Mutating a nanobody against ATP synthase subunit delta

The target was ATP synthase subunit delta from Calditrichota, or possibly one domain of it: MSRVSKRYAKALFALSEETGKLDGVAADMEQLGETLRKSGDFFDFIKNPLISINEKEQTLDTLFKASLQGITLDFLHLLCRKKRLNVLDDIVDDFAVLMMEHRHQLKAEIVSAQPLDAAQADAIKKRLQELYGKEVLVSLKEDVGLIGGFRVFINGQVIDNSIRYQLNKLKEQLVA

The starting binder was a 112-residue nanobody: EVQLVESGGGLVQAGGSLRLSCVASGITFGSLAMAWYRQPPGNERDWVATILGKLITYADSVKGRFTVSRDNAKNTLYLQMNSLEPEDTATYYCWDASNLIWGQGTLVTVSS

The site was mostly helical, with the target's F42, F45 and L63 offering hydrophobic surface and D41, E55, Q58, T59 and T62 supplying polar groups. Both chains are numbered sequentially, so nanobody positions follow no antibody scheme. All structures and outcomes here were computed, and none was tested experimentally. Each trial made one mutation in the template, the best design up to that point.

With T50Q in the binder's CDR2, binding was expected to fall far below the starting design's. T50 had hydrogen-bonded to the side chain and backbone of the target's T62 and packed against T62 and L63. The variant had no reliable pose; glutamine was probably too long for this close fit.

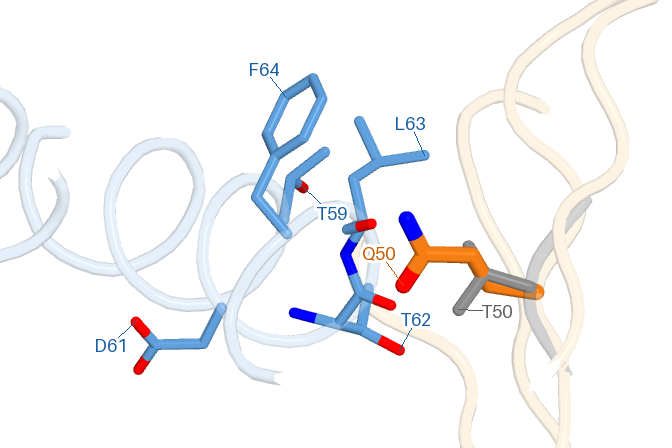
T50Q overlaid on the template's pose near T62 and L63, with the old side chain gray, the new one orange and target residues blue. These views use one predicted model apiece and draw its polar contacts as dashes; a bond that most other predictions lack is treated as absent in the text.

The L55N variant, also in CDR2, was predicted to engage the target much less strongly than the template. Leucine had rested against the target's T35, S39, F42 and L63. No dependable pose emerged with asparagine, whose polar amide presumably suited this partly hydrophobic patch poorly.

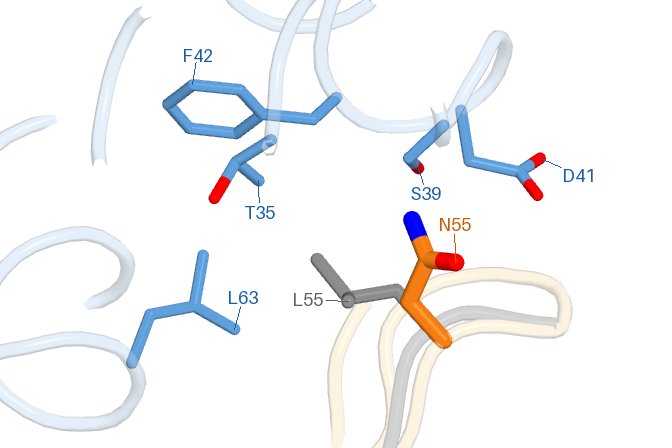
L55N overlaid on the template's pose, among the target's T35, S39, F42 and L63.

Introducing T57Q into CDR2 improved predicted binding, and the variant became the template. Threonine had grazed the target's T62 and L63, while glutamine grazed L63 and F64. Such faint contacts do not explain the gain.

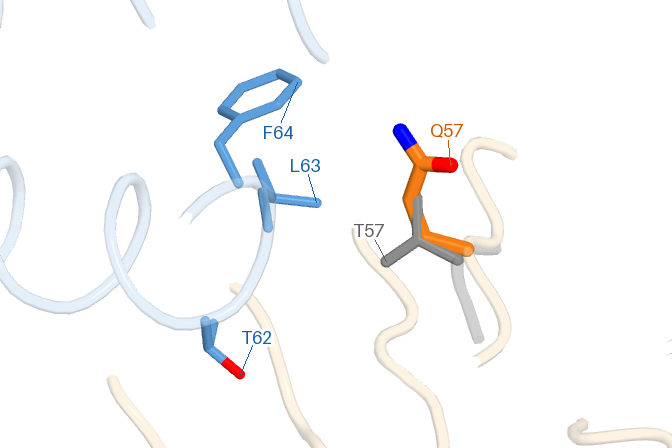
T57Q beside the target's T62, L63 and F64.

When L55N was tried on this new template, binding was again expected to drop sharply. Leucine had covered the same patch around the target's F42 and L63, and asparagine again left the pose uncertain, reinforcing the case for a hydrophobic residue here.

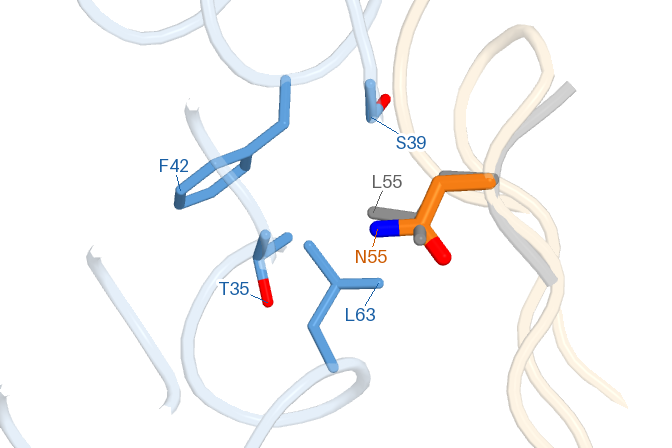
L55N overlaid on the updated template's pose, near the target's F42 and L63.

The CDR2 variant G53M was modelled as binding far more weakly than the template. Glycine had only brushed the target's D41, and methionine gave no trustworthy pose. The loop may have lacked room for a side chain, or needed a backbone shape that glycine adopts easily.

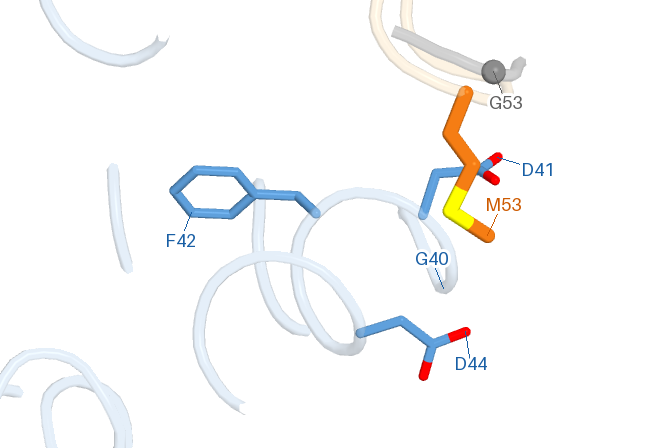
G53M overlaid on the template's pose, near the target's G40, D41, F42 and D44.

Putting S98D into CDR3 greatly weakened predicted binding. Serine had been in slight contact with the target's E55. The variant could not be placed with confidence, but repulsion between neighboring negative charges is a likely cause.

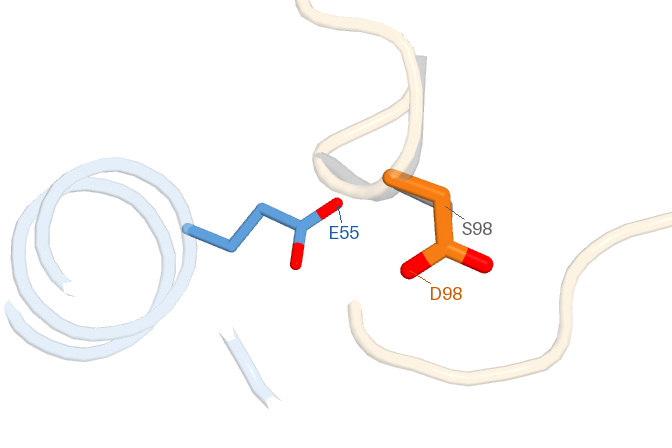
S98D overlaid on the template's pose, beside the target's E55.

With L32I in CDR1, binding was expected to increase, and the mutation was kept. Isoleucine packed against the target's F45, I51 and E55, just as leucine had in the template. Elsewhere, the binder's S98 gained a hydrogen bond to E55, so the change in branching may have helped by subtly reseating the nanobody.

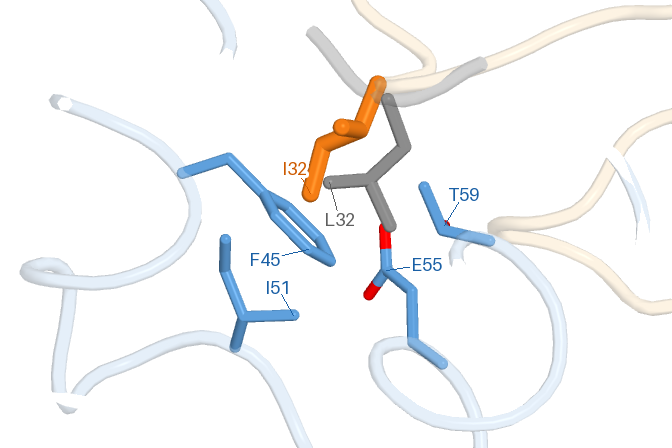
L32I among the target's F45, I51, E55 and T59.

The S98R variant was predicted to engage the target more strongly than the template, which it replaced. Serine's hydrogen bond to the target's E55 gave way to packing and a salt bridge, plausibly a better match for an acidic neighbor. The binder's A97 also settled against T59, while its I32 stopped packing against E55 and its L52 against D41.

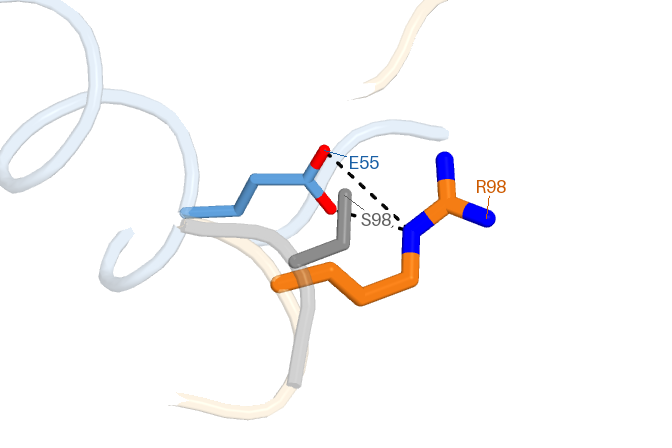
S98R beside the target's E55.

Introducing A97H into CDR3 weakened computed binding severely. Histidine kept alanine's packing against the target's Q58 and T59 and added a hydrogen bond to T62. However, the binder's framework residues Y37 and W47 lost their hydrogen bonds to T62, and W47 left A66. Despite some new packing elsewhere, the larger ring seems to have disturbed more than it contributed.

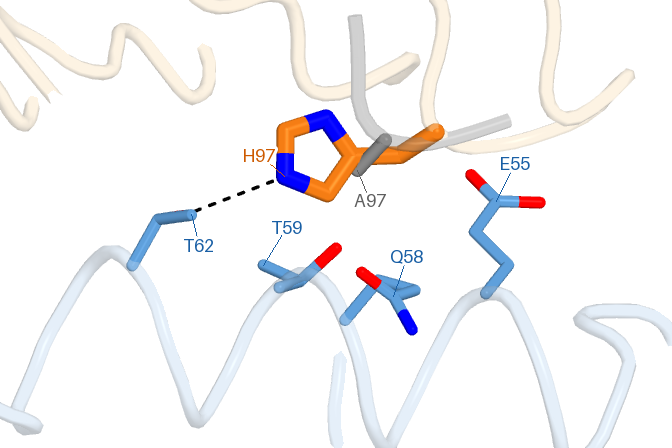
A97H near the target's E55, Q58, T59 and T62.

With L100V in CDR3, binding was expected to stay about level, and the template was retained. Both side chains packed against the target's Q58, suggesting that the shorter one was enough for this contact.

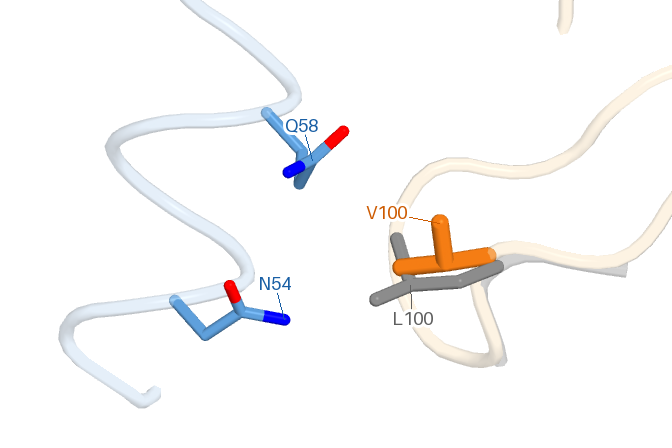
L100V near the target's N54 and Q58.

The CDR2 variant L52I was predicted to bind much less strongly than the template. Leucine had packed against the target's F42 and F45, whereas isoleucine yielded no reliable pose. The two are alike in size and hydrophobicity, so branching next to the backbone probably spoiled the fit.

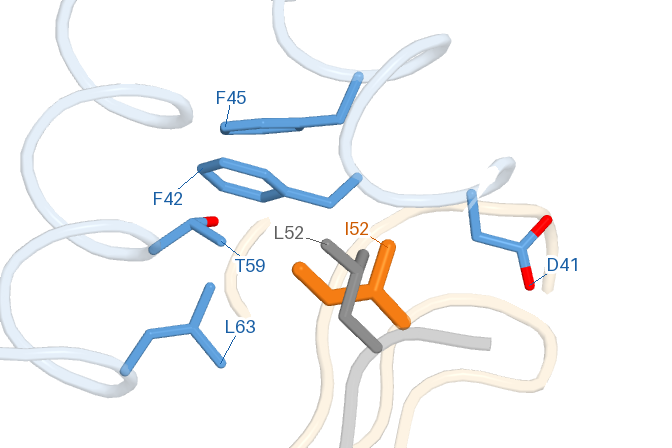
L52I among the target's D41, F42, F45, T59 and L63.

Placing L52W in the template also greatly weakened predicted binding. Tryptophan left the pose unresolved, and may simply have been too bulky for leucine's place against the target's two phenylalanines.

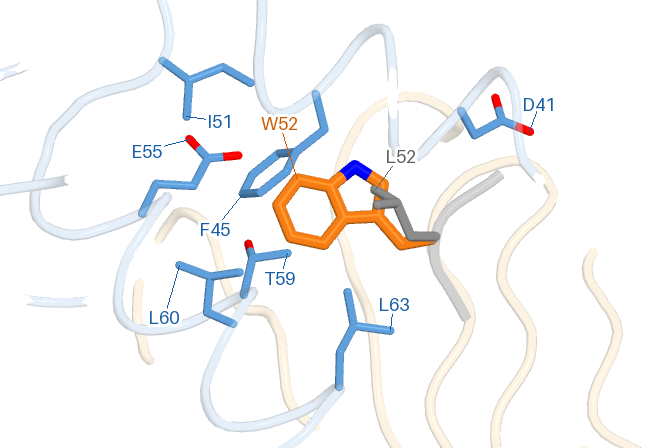
L52W overlaid on the template's pose, near the target's D41, F45, T59 and L63.

With L52F, binding was likewise expected to fall steeply. Phenylalanine packed against the target's D41, F45 and L63 but lost F42. The binder's Y37 also lost its hydrogen bond to T62, and its A97 came away from T59. Together, the substitutions at position 52 suggested that shape mattered beyond hydrophobicity alone.

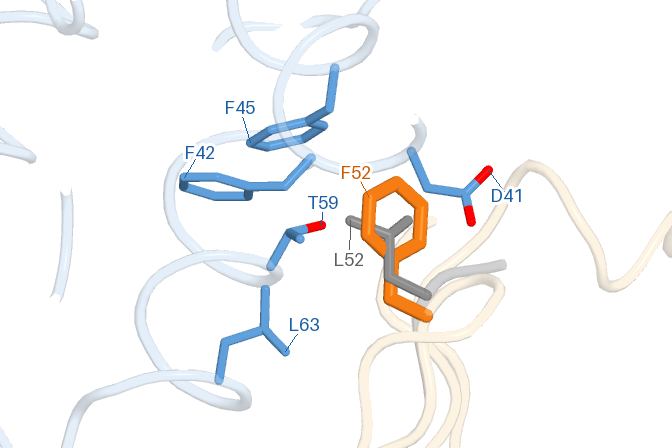
L52F among the target's D41, F42, F45, T59 and L63.

The Q57W variant was modelled as engaging the target far less strongly than the template. Glutamine had only skimmed the target's L63 and F64, and tryptophan produced no credible pose. Those hydrophobic neighbors might seem to invite a ring, but this one was perhaps too large or rigid.

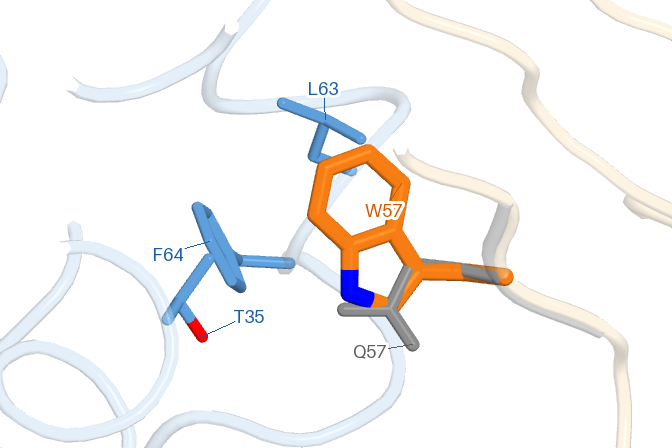
Q57W overlaid on the template's pose, near the target's T35, L63 and F64.

Introducing K54T into CDR2 left predicted binding essentially unchanged, so lysine stayed. Threonine preserved the backbone hydrogen bond to the target's D41 and added one from its side chain, to no clear benefit. The backbone contact, available to either residue, may have been what counted.

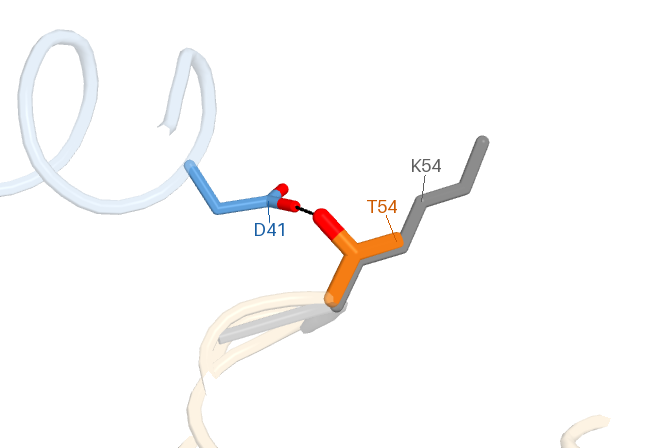
K54T beside the target's D41.

With R98Y, binding was expected to decrease greatly. Tyrosine still packed against the target's E55 but could not form arginine's salt bridge, and the binder's A97 lost its packing against Q58 and T59. Losing the positive charge while adding a rigid ring probably unsettled CDR3.

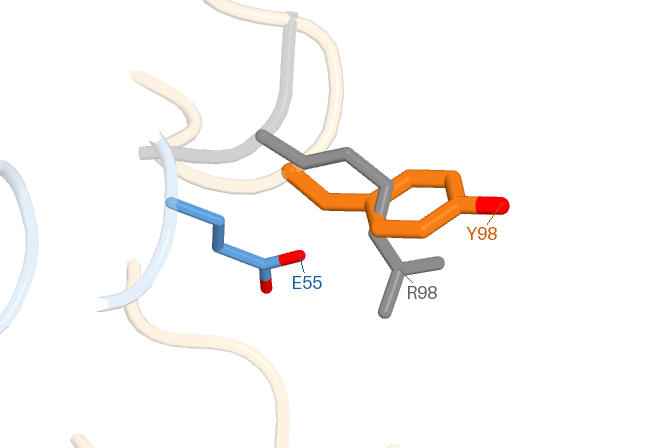
R98Y beside the target's E55.

The R98K variant was predicted to engage the target about as strongly as the template, which kept its arginine. Lysine packed against the target's E55 without a modelled salt bridge. A flexible, positive side chain near E55 therefore seemed to matter more than that particular bond.

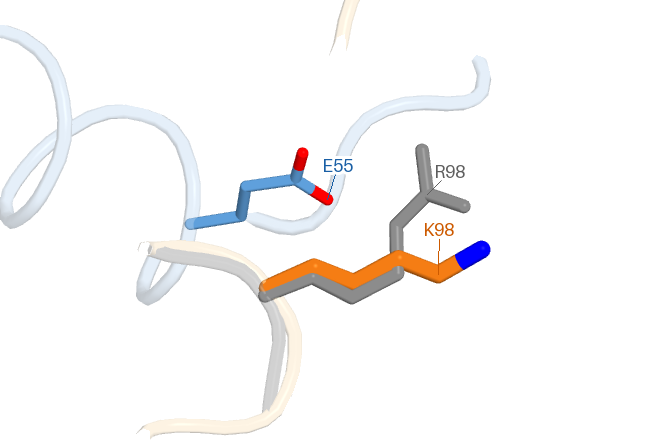
R98K beside the target's E55.

The best design overall carried L32I, T57Q and S98R. It had a confidently modelled interface and was predicted to bind far better than the starting nanobody.

Its sequence was: EVQLVESGGGLVQAGGSLRLSCVASGITFGSIAMAWYRQPPGNERDWVATILGKLIQYADSVKGRFTVSRDNAKNTLYLQMNSLEPEDTATYYCWDARNLIWGQGTLVTVSS

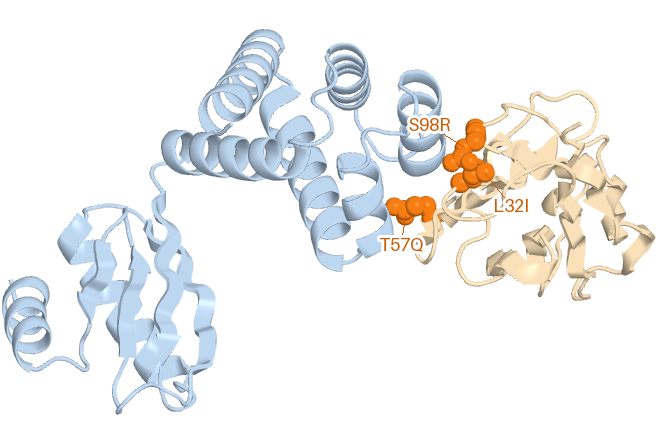
The final complex, with the target pale blue, the binder pale orange and the side chains that differ from the start as orange spheres.

Against this target, the predictions favor leucines at binder positions 52 and 55, covering the hydrophobic patch of F42, F45 and L63. They favor keeping the hydrogen bonds from the binder's Y37, W47 and T50 to the target's T62, with a small residue at 97 against Q58 and T59. The binder's A33 and W95 also packed along this helix, though neither was varied. Position 98 calls for arginine or lysine facing the target's E55. Isoleucine at 32 and glutamine at 57 were preferred for less clear reasons, while 54 accepted lysine or threonine and 100 accepted leucine or valine.

The predictions argue against an acidic or aromatic residue at 98, a polar replacement at 55, and isoleucine or aromatic rings at 52. They also disfavor the larger side chains tried at 50, 53 and 97, and tryptophan at 57. An extra hydrogen bond was no guarantee of better predicted binding, especially when it came at the expense of the existing ones to T62.